The surface that this nanobody covered on BgtAcSP-30091, a protein from the powdery mildew fungus Blumeria graminis, was a patch of strands and loops where aromatic and aliphatic side chains lay among polar groups. Every structure and binding change described here was computed, and none was measured.

Target sequence: MKISLIASIVTGLSFLKPMVAHMVFCGIQEVSMDNVRNVARVQWDIELESVHTHYNGKFPRNIRLDPKYGEGPFRGYPVNTHFAIYEGPASFIFLVVSNKDLSVLKLYYTFAGGYEECPLE

Starting nanobody: QVQLQESGGGLVQAGGSLRLSCAASGTIYEIKMAGWYRQAPGKERELVASINSGGSTEYADSVKGRFTISRDNAKNTVYLQMNSLKPEDTAVYYCAVNATTRSNPSRSGLYWGQGTQVTVSS

A model of the two together, with the target as the first chain:
Amino acid sequence: MKISLIASIVTGLSFLKPMVAHMVFCGIQEVSMDNVRNVARVQWDIELESVHTHYNGKFPRNIRLDPKYGEGPFRGYPVNTHFAIYEGPASFIFLVVSNKDLSVLKLYYTFAGGYEECPLE
Amino acid sequence: QVQLQESGGGLVQAGGSLRLSCAASGTIYEIKMAGWYRQAPGKERELVASINSGGSTEYADSVKGRFTISRDNAKNTVYLQMNSLKPEDTAVYYCAVNATTRSNPSRSGLYWGQGTQVTVSS
Repeated sequence: MKISLIASIVTGLSFLKPMVAHMVFCGIQEVSMDNVRNVARVQWDIELESVHTHYNGKFPRNIRLDPKYGEGPFRGYPVNTHFAIYEGPASFIFLVVSNKDLSVLKLYYTFAGGYEECPLE
Repeated sequence: QVQLQESGGGLVQAGGSLRLSCAASGTIYEIKMAGWYRQAPGKERELVASINSGGSTEYADSVKGRFTISRDNAKNTVYLQMNSLKPEDTAVYYCAVNATTRSNPSRSGLYWGQGTQVTVSS
């Protein structure tokens, strides 16, 4: 009976939550929060400063944050607007900063030679 | 509530110029950043120009030197001056505005225009 298998899939409400992409905006650009969290996690498996940019950057990079945000250590890594992990050396728009367990997760965007923080919910 | 009204699109010959306007109305408190996207048929939307609250600008390489973004904060209006137009510039152009409102001045939102067609004939 094929109907019972299909009915089981359809009745799982918790099954639907992971399928919905969560987009946030930063400046006037949108980025997937699933991608941001993925990069925040993956950067901790990449050797520090092993990825180089044209703009005199090396990533992942140790980052200092105000202690009010939580416990470090913190690292920063570029986030592409698509699902590929940044490999350098091209310009990037977003930088994620996190500690290893992601209890601290911050997103920044680059504009005109500087960084501005993206409010996250 | 914020509404964006784009104008200034149309048909122009290659080498010509157009000026797009994006008038933001409603309960705007502050425009933090604004920009212009374009989307040609069968292509993904791309950011062509952006301007922040301090007046700093960035441009896509394909339009640098030909397009100029500017803003008039008194009118809550954003402009895109497009010079030396090429057939490759043919697209629907969308204004995007990151702004706070009087009802929520501490948290910004992203607002989009409905688009204006630019067609550059050879």

Residues are numbered sequentially along each chain, without an antibody numbering scheme. Each trial was built on the best design so far, the incumbent, and compared with it.

The first trial put isoleucine in place of Met33 in the binder's CDR1, with arginine in place of Ser106 and tyrosine in place of Leu110 in CDR3. Met33 had rested on the target's Gly27, Ile28, Tyr109 and Phe111, and Leu110 on its Phe25, Ile28 and Glu30, while Ser106 had no lasting contact. With these mutations, the target was predicted to be engaged better, and all three were carried forward.

The pose shifted. Ile33 lay against the target's Ile28 and Tyr109, Tyr110 lay against Phe25 and Ile28, and Arg106 found no steady partner. The binder's Lys32 now reached Tyr109 and Phe111 and formed a salt bridge with Glu116, while its Glu58 left Phe111 and Ala112. The new seating may have suited the hydrophobic patch better, but no single mutation could be credited.

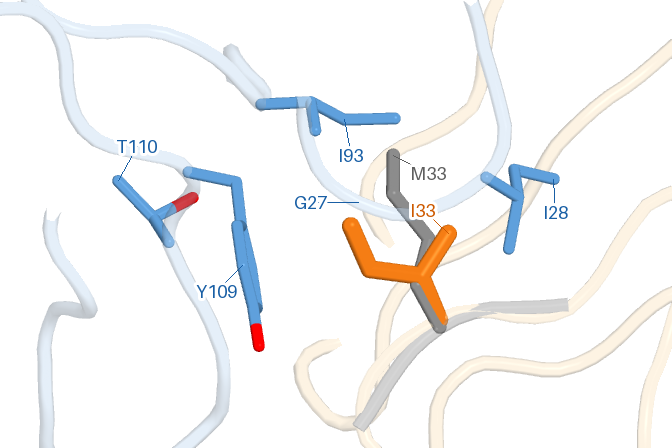
Overlay of isoleucine in place of Met33 near the target's Gly27, Ile28 and Tyr109, with the old side chain gray, the new one orange and target residues blue. These views use one predicted model apiece and draw its polar contacts as dashes; some don't hold up in repeat predictions, and the text doesn't count them.

The second trial put glycine in place of Ser56, a CDR2 residue that had hydrogen bonded to the backbone of the target's Phe92. The predicted effect on binding was a gain, and the glycine stayed. It only grazed the target's Ser91, Phe92 and Ile93. Elsewhere, the binder's Ile33 gained Gly27, its Ser50 met Ile28 and bonded to Gln29, and its Asn98 lost a bond to the Gly27 backbone. Glycine's small size and backbone freedom may have let CDR2 settle more comfortably, outweighing the lost serine bond.

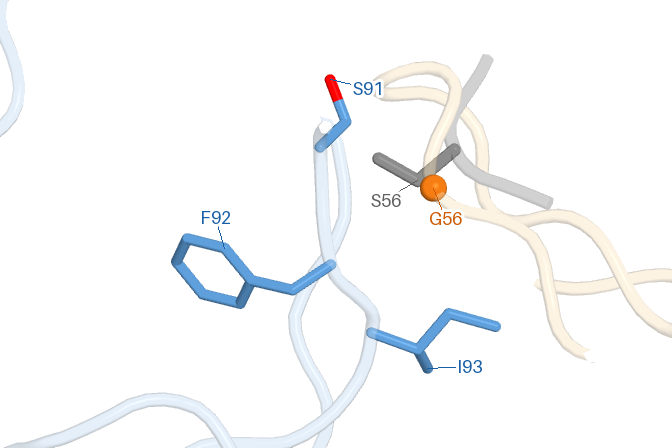
Glycine in place of Ser56, beside the target's Ser91, Phe92 and Ile93.

The third trial combined isoleucine in place of Gly35 (CDR1), histidine in place of Asn52 (CDR2) and aspartate in place of Tyr110. Gly35 had just brushed the target's Ile28. Asn52 had hydrogen bonded to the Phe92 backbone and to Thr110, among Ile93 and Phe111, and Tyr110 had covered Phe25 and Ile28 while bonding to the Gly27 backbone. In the model, the combination appeared to impair binding severely, and it was dropped. No reliable pose emerged. Crowding at 35 or 52, or a charge against the hydrophobic patch, could each have been responsible.

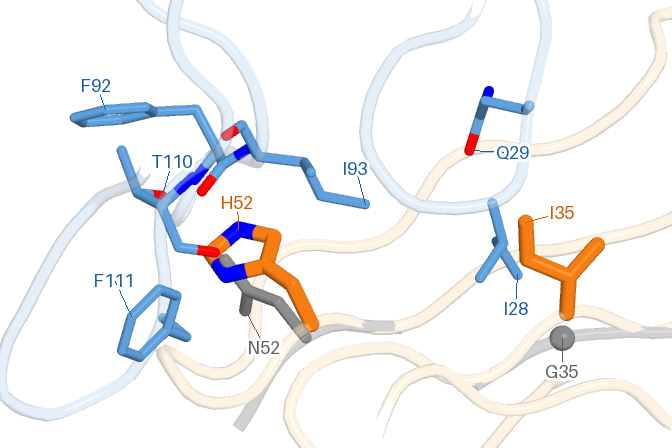
Overlay of histidine in place of Asn52 and isoleucine in place of Gly35, near the target's Ile28, Phe92, Ile93 and Thr110.

The fourth trial brought arginine in place of Glu58 (CDR2), proline in place of Ala96 (CDR3) and phenylalanine in place of Tyr110. Glu58 had hydrogen bonded to the backbone and side chain of the target's Thr81 and leaned on Ile93 and Phe94. Ala96 had skimmed Ile28, and Tyr110 had held Phe25, Gly27 and Ile28. The prediction was for a far weaker binder, so the incumbent stood. The complex could not be modelled with confidence. Charge reversal, a proline-constrained backbone and loss of the tyrosine hydroxyl were all plausible causes.

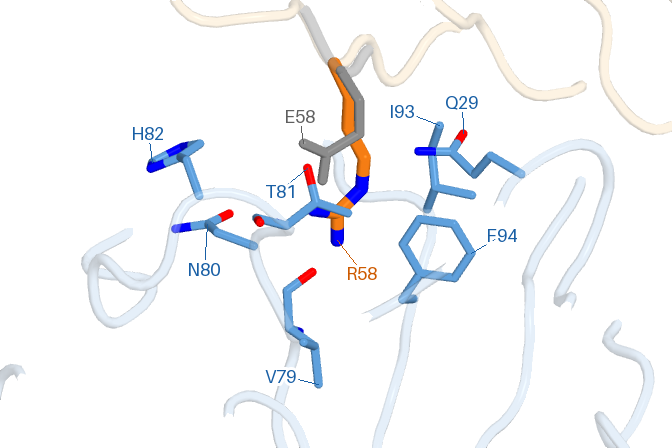
Overlay of arginine in place of Glu58, near the target's Thr81, Ile93 and Phe94.

The fifth trial tried only alanine in place of Gly35, which had hardly reached the target's Ile28. Predicted binding was improved, and this design became the incumbent. The new methyl group sat against Ile28. The binder's Asn98 regained its bond to the Gly27 backbone, although Ser50 lost touch with Ile28 and Asn52 with Phe111. Alanine probably filled a small hydrophobic gap, one that the isoleucine tried earlier may have overfilled.

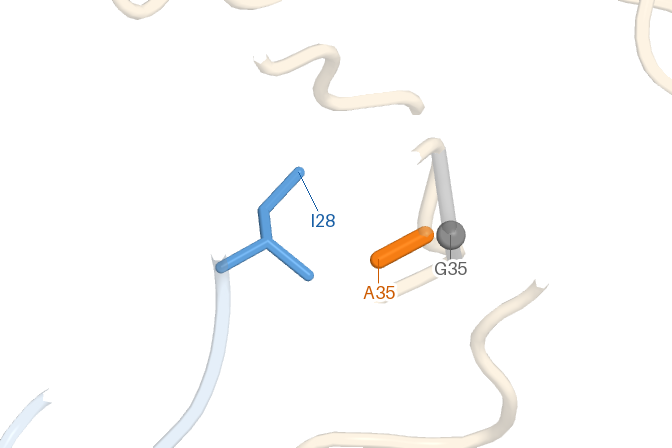
Alanine in place of Gly35, beside the target's Ile28.

The sixth trial introduced leucine in place of Lys32 (CDR1), asparagine in place of Gly55 (CDR2) and glutamine in place of Ala96. Lys32 had lain on the target's Phe111 and paired with Glu116, Gly55 had grazed Ser91, and Ala96 by now rested on Ile28. Next to the incumbent, this variant was computed to bind far worse and was set aside. It had no dependable pose. Leucine could not make the salt bridge, and the other mutations added bulk in what may have been tight spaces, so the cause remained open.

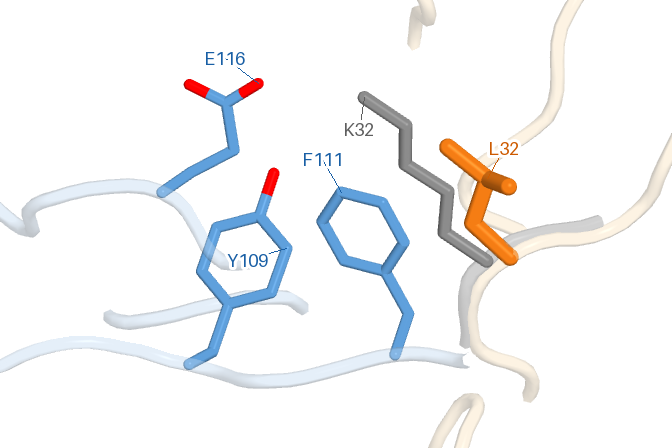
Overlay of leucine in place of Lys32, near the target's Tyr109, Phe111 and Glu116.

The seventh trial put serine in place of Asn98, a CDR3 residue that had hydrogen bonded to the target's Gly27 backbone and Tyr109. With serine there, the target was predicted to be engaged much less well, and asparagine was kept. The binder took a different pose, in which Ser98 bonded to Tyr109 and touched Phe111 but had no bond to Gly27. The longer amide probably bridged two segments of the target in a way that a short hydroxyl could not.

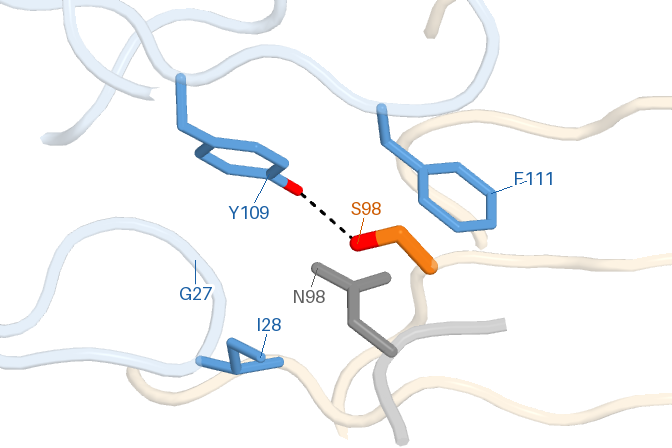
Serine in place of Asn98, among the target's Gly27, Ile28, Tyr109 and Phe111.

The eighth trial used alanine in place of Ser53 (CDR2), asparagine in place of Gly56 and glycine in place of Arg106. Ser53 had bonded to the backbone of the target's Ala112, Gly56 had skirted Ser91 through Ile93, and Arg106 had no regular partner. The computed result was a large loss of binding, and nothing was carried forward.

Ala53 merely touched Ala112, and Gly106 made no steady contact. Asn56 lay on Ser91 and Phe92 and bonded to the Phe92 backbone, while the binder's Asn52 lost that same bond and shifted its packing from Ile93 to Thr110 and Phe111. The bond to the target's Ser91 passed from the backbone of Gly54 to that of Thr57. Asn56 may have displaced a better CDR2 arrangement, though the other mutations could have contributed.

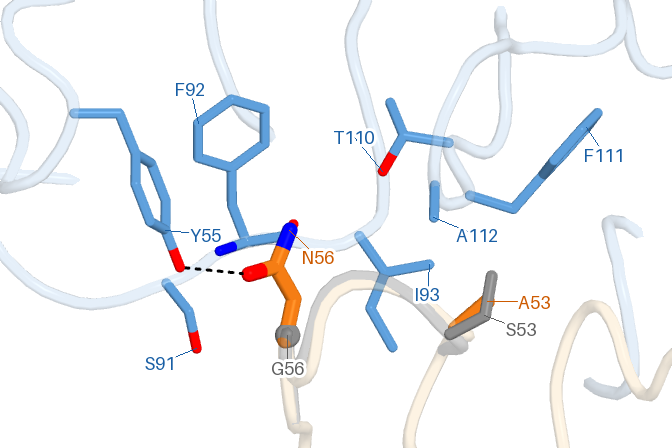
Overlay of asparagine in place of Gly56 and alanine in place of Ser53, near the target's Ser91, Phe92 and Ala112.

The ninth trial placed aspartate, leucine and histidine in CDR2 in place of Asn52, Gly54 and Tyr59, respectively. Asn52 had linked the target's Phe92 and Thr110 beside Ile93, while the backbones of Gly54 and Tyr59 had bonded to Ser91 and His82. These mutations appeared, in the model, to damage binding badly and were discarded. No convincing pose was found. Aspartate lacks asparagine's hydrogen bond donor, which could have mattered near backbone carbonyls, but its effect was not isolated.

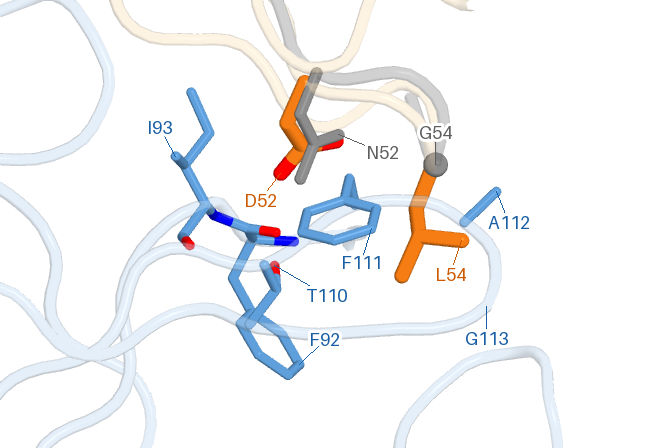
Overlay of aspartate in place of Asn52 and leucine in place of Gly54, near the target's Phe92, Thr110 and Ala112.

The tenth trial tested leucine in place of Glu58, which had bonded to the target's Thr81 and lain along Ile93 and Phe94. Leucine was predicted to make the binder much less potent, so glutamate remained. The model gave no trustworthy pose. Despite the hydrophobic neighbours, the site seemed to need the carboxylate's hydrogen bonding, which neither leucine nor the earlier arginine would have reproduced.

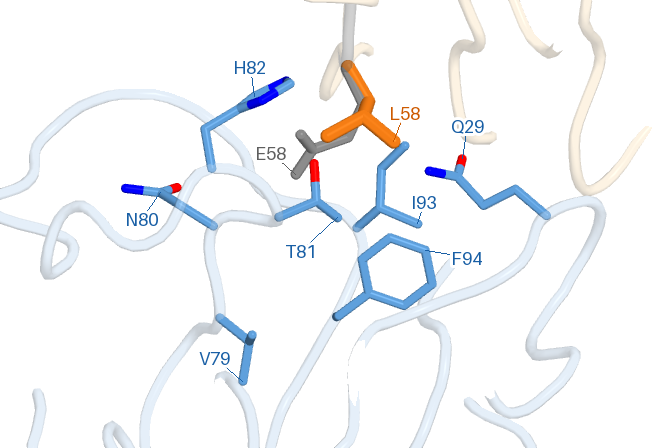
Overlay of leucine in place of Glu58, near the target's Thr81, Ile93 and Phe94.

The eleventh trial put glutamine in place of Asn52, the residue bonded to the target's Phe92 backbone and to both backbone and side chain of Thr110. Predicted binding was greatly impaired, and the incumbent held. The binder could not be placed reliably. Since glutamine offers the same amide one carbon farther out, the site probably demanded exact reach as well as the right chemistry.

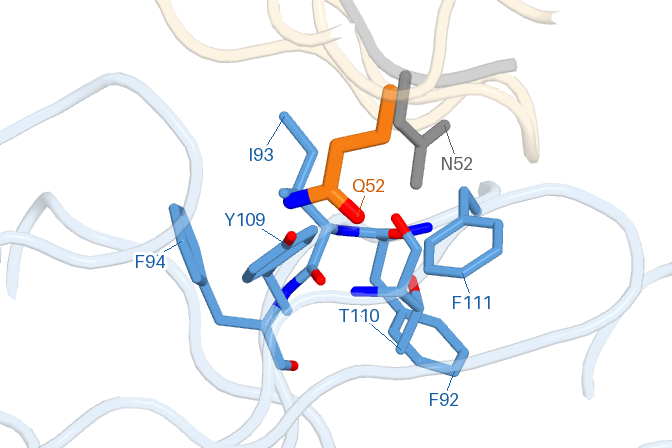
Overlay of glutamine in place of Asn52, near the target's Phe92, Ile93 and Thr110.

The twelfth trial tried glutamine in place of Tyr110, which had covered the target's Phe25 and Gly27 and bonded to the Gly27 backbone. Against the incumbent, the variant was expected to bind far worse and was not kept. Its pose was unresolved. Glutamine can hydrogen bond but has no ring to lay on Phe25. The site may have preferred ring and hydroxyl together, consistent with the earlier aspartate and phenylalanine variants, although those carried other mutations.

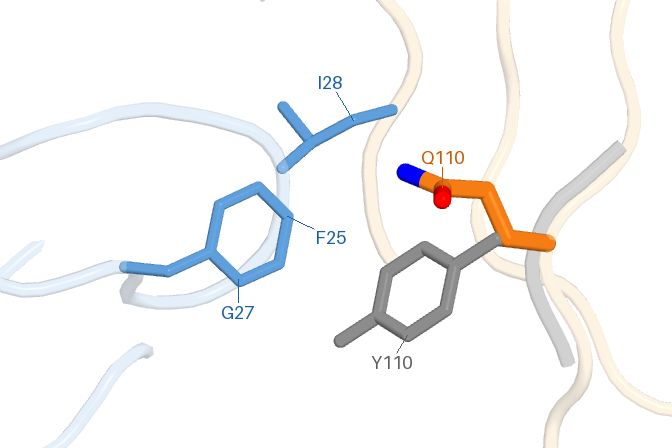
Overlay of glutamine in place of Tyr110, near the target's Phe25, Gly27 and Ile28.

The thirteenth trial combined glutamine in place of Asn52, asparagine in place of Gly54 and proline in place of Gly56. The original residues had, respectively, bridged the target's Phe92 and Thr110, bonded to Ser91, and brushed Ser91 through Ile93. With this set, the target was predicted to be engaged far more poorly, leaving the incumbent unchanged. There was no credible pose. Gln52 alone had done as much, so little could be learned about the other two mutations.

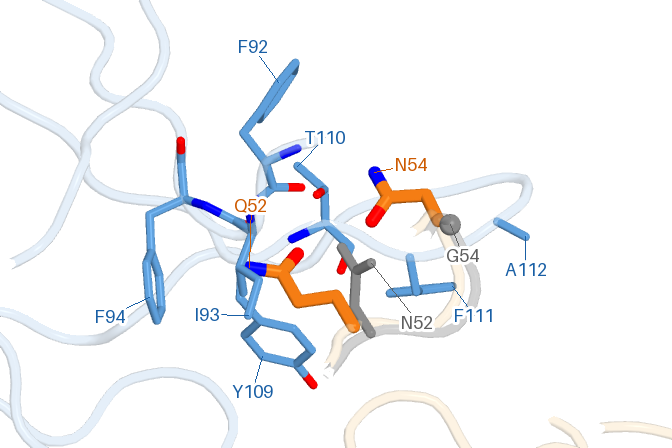
Overlay of glutamine in place of Asn52 and asparagine in place of Gly54, near the target's Phe92, Thr110 and Ala112.

The fourteenth trial put serine in place of Gly54, whose backbone had bonded to the target's Ser91. The prediction was essentially no change in binding, and glycine stayed. Ser54 preserved that bond and added one to the target's Ala112 backbone. A small polar side chain seemed to fit, but the contacts did not explain why the added bond brought no benefit.

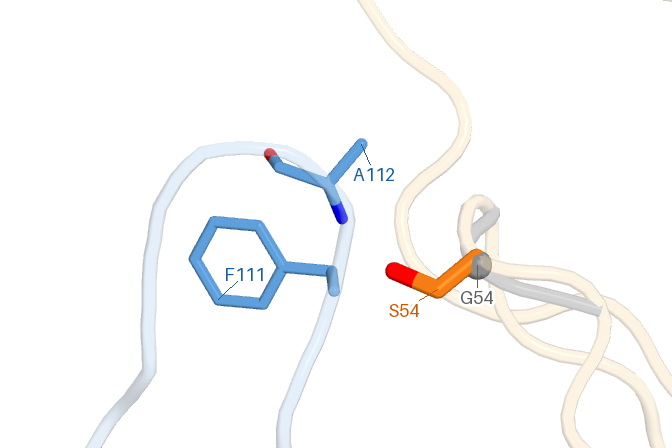
Serine in place of Gly54, beside the target's Phe111 and Ala112.

The fifteenth trial brought serine in place of Ile33, leucine in place of Asn52 and valine in place of Gly54. Ile33 had sat on the target's Gly27, Ile28 and Tyr109, Asn52 had bonded to Phe92 and Thr110, and Gly54 to Ser91. The mutations appeared to weaken modelled binding sharply and were left behind. No pose could be trusted. Lost hydrophobic packing at 33, lost hydrogen bonds at 52 or a branched side chain at 54 could each have contributed.

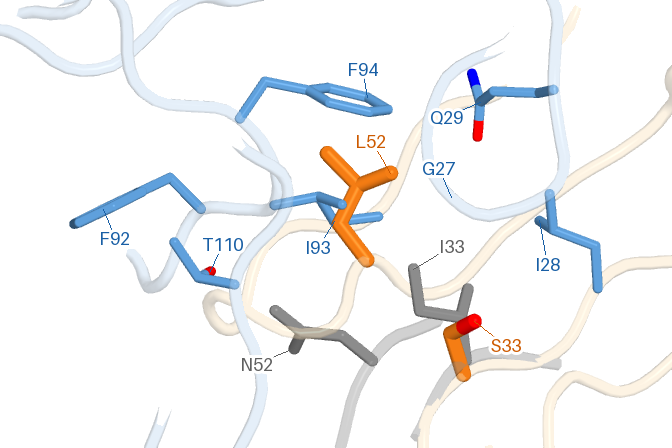
Overlay of serine in place of Ile33 and leucine in place of Asn52, near the target's Gly27, Ile28, Phe92 and Thr110.

The best design overall was the one from the fifth trial, carrying Ile33, Ala35, Gly56, Arg106 and Tyr110. It was predicted to bind far better than the starting nanobody, with a confidently modelled interface.

Final nanobody: QVQLQESGGGLVQAGGSLRLSCAASGTIYEIKIAAWYRQAPGKERELVASINSGGGTEYADSVKGRFTISRDNAKNTVYLQMNSLKPEDTAVYYCAVNATTRSNPRRSGYYWGQGTQVTVSS

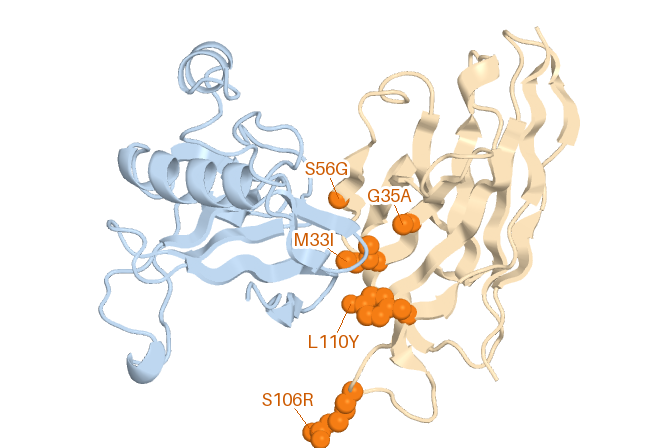
The whole final complex, with the target pale blue, the binder pale orange and side chains that differ from the start as orange spheres.

For this target, the predictions favored compact hydrophobic packing around its Ile28, supplied by the binder's Ile33, Ala35 and Ala96, and a tyrosine at binder position 110 over the target's Phe25 and Gly27. They also favored precisely sized polar side chains: Asn52 for the target's Phe92 and Thr110, Glu58 for Thr81, and Asn98 for Gly27 and Tyr109. The binder's Lys32 paired with Glu116, and its framework residues Tyr37 and Leu47 met Ile28 and Gln29, though none was tested alone. In CDR2, glycine was preferred at 56, and either glycine or serine suited 54.

The predictions argued against lengthening Asn52, shortening Asn98, making Glu58 hydrophobic or giving up the ring of Tyr110. Bulky residues at 35, 54 and 96 also looked risky, although they were only tried alongside other mutations.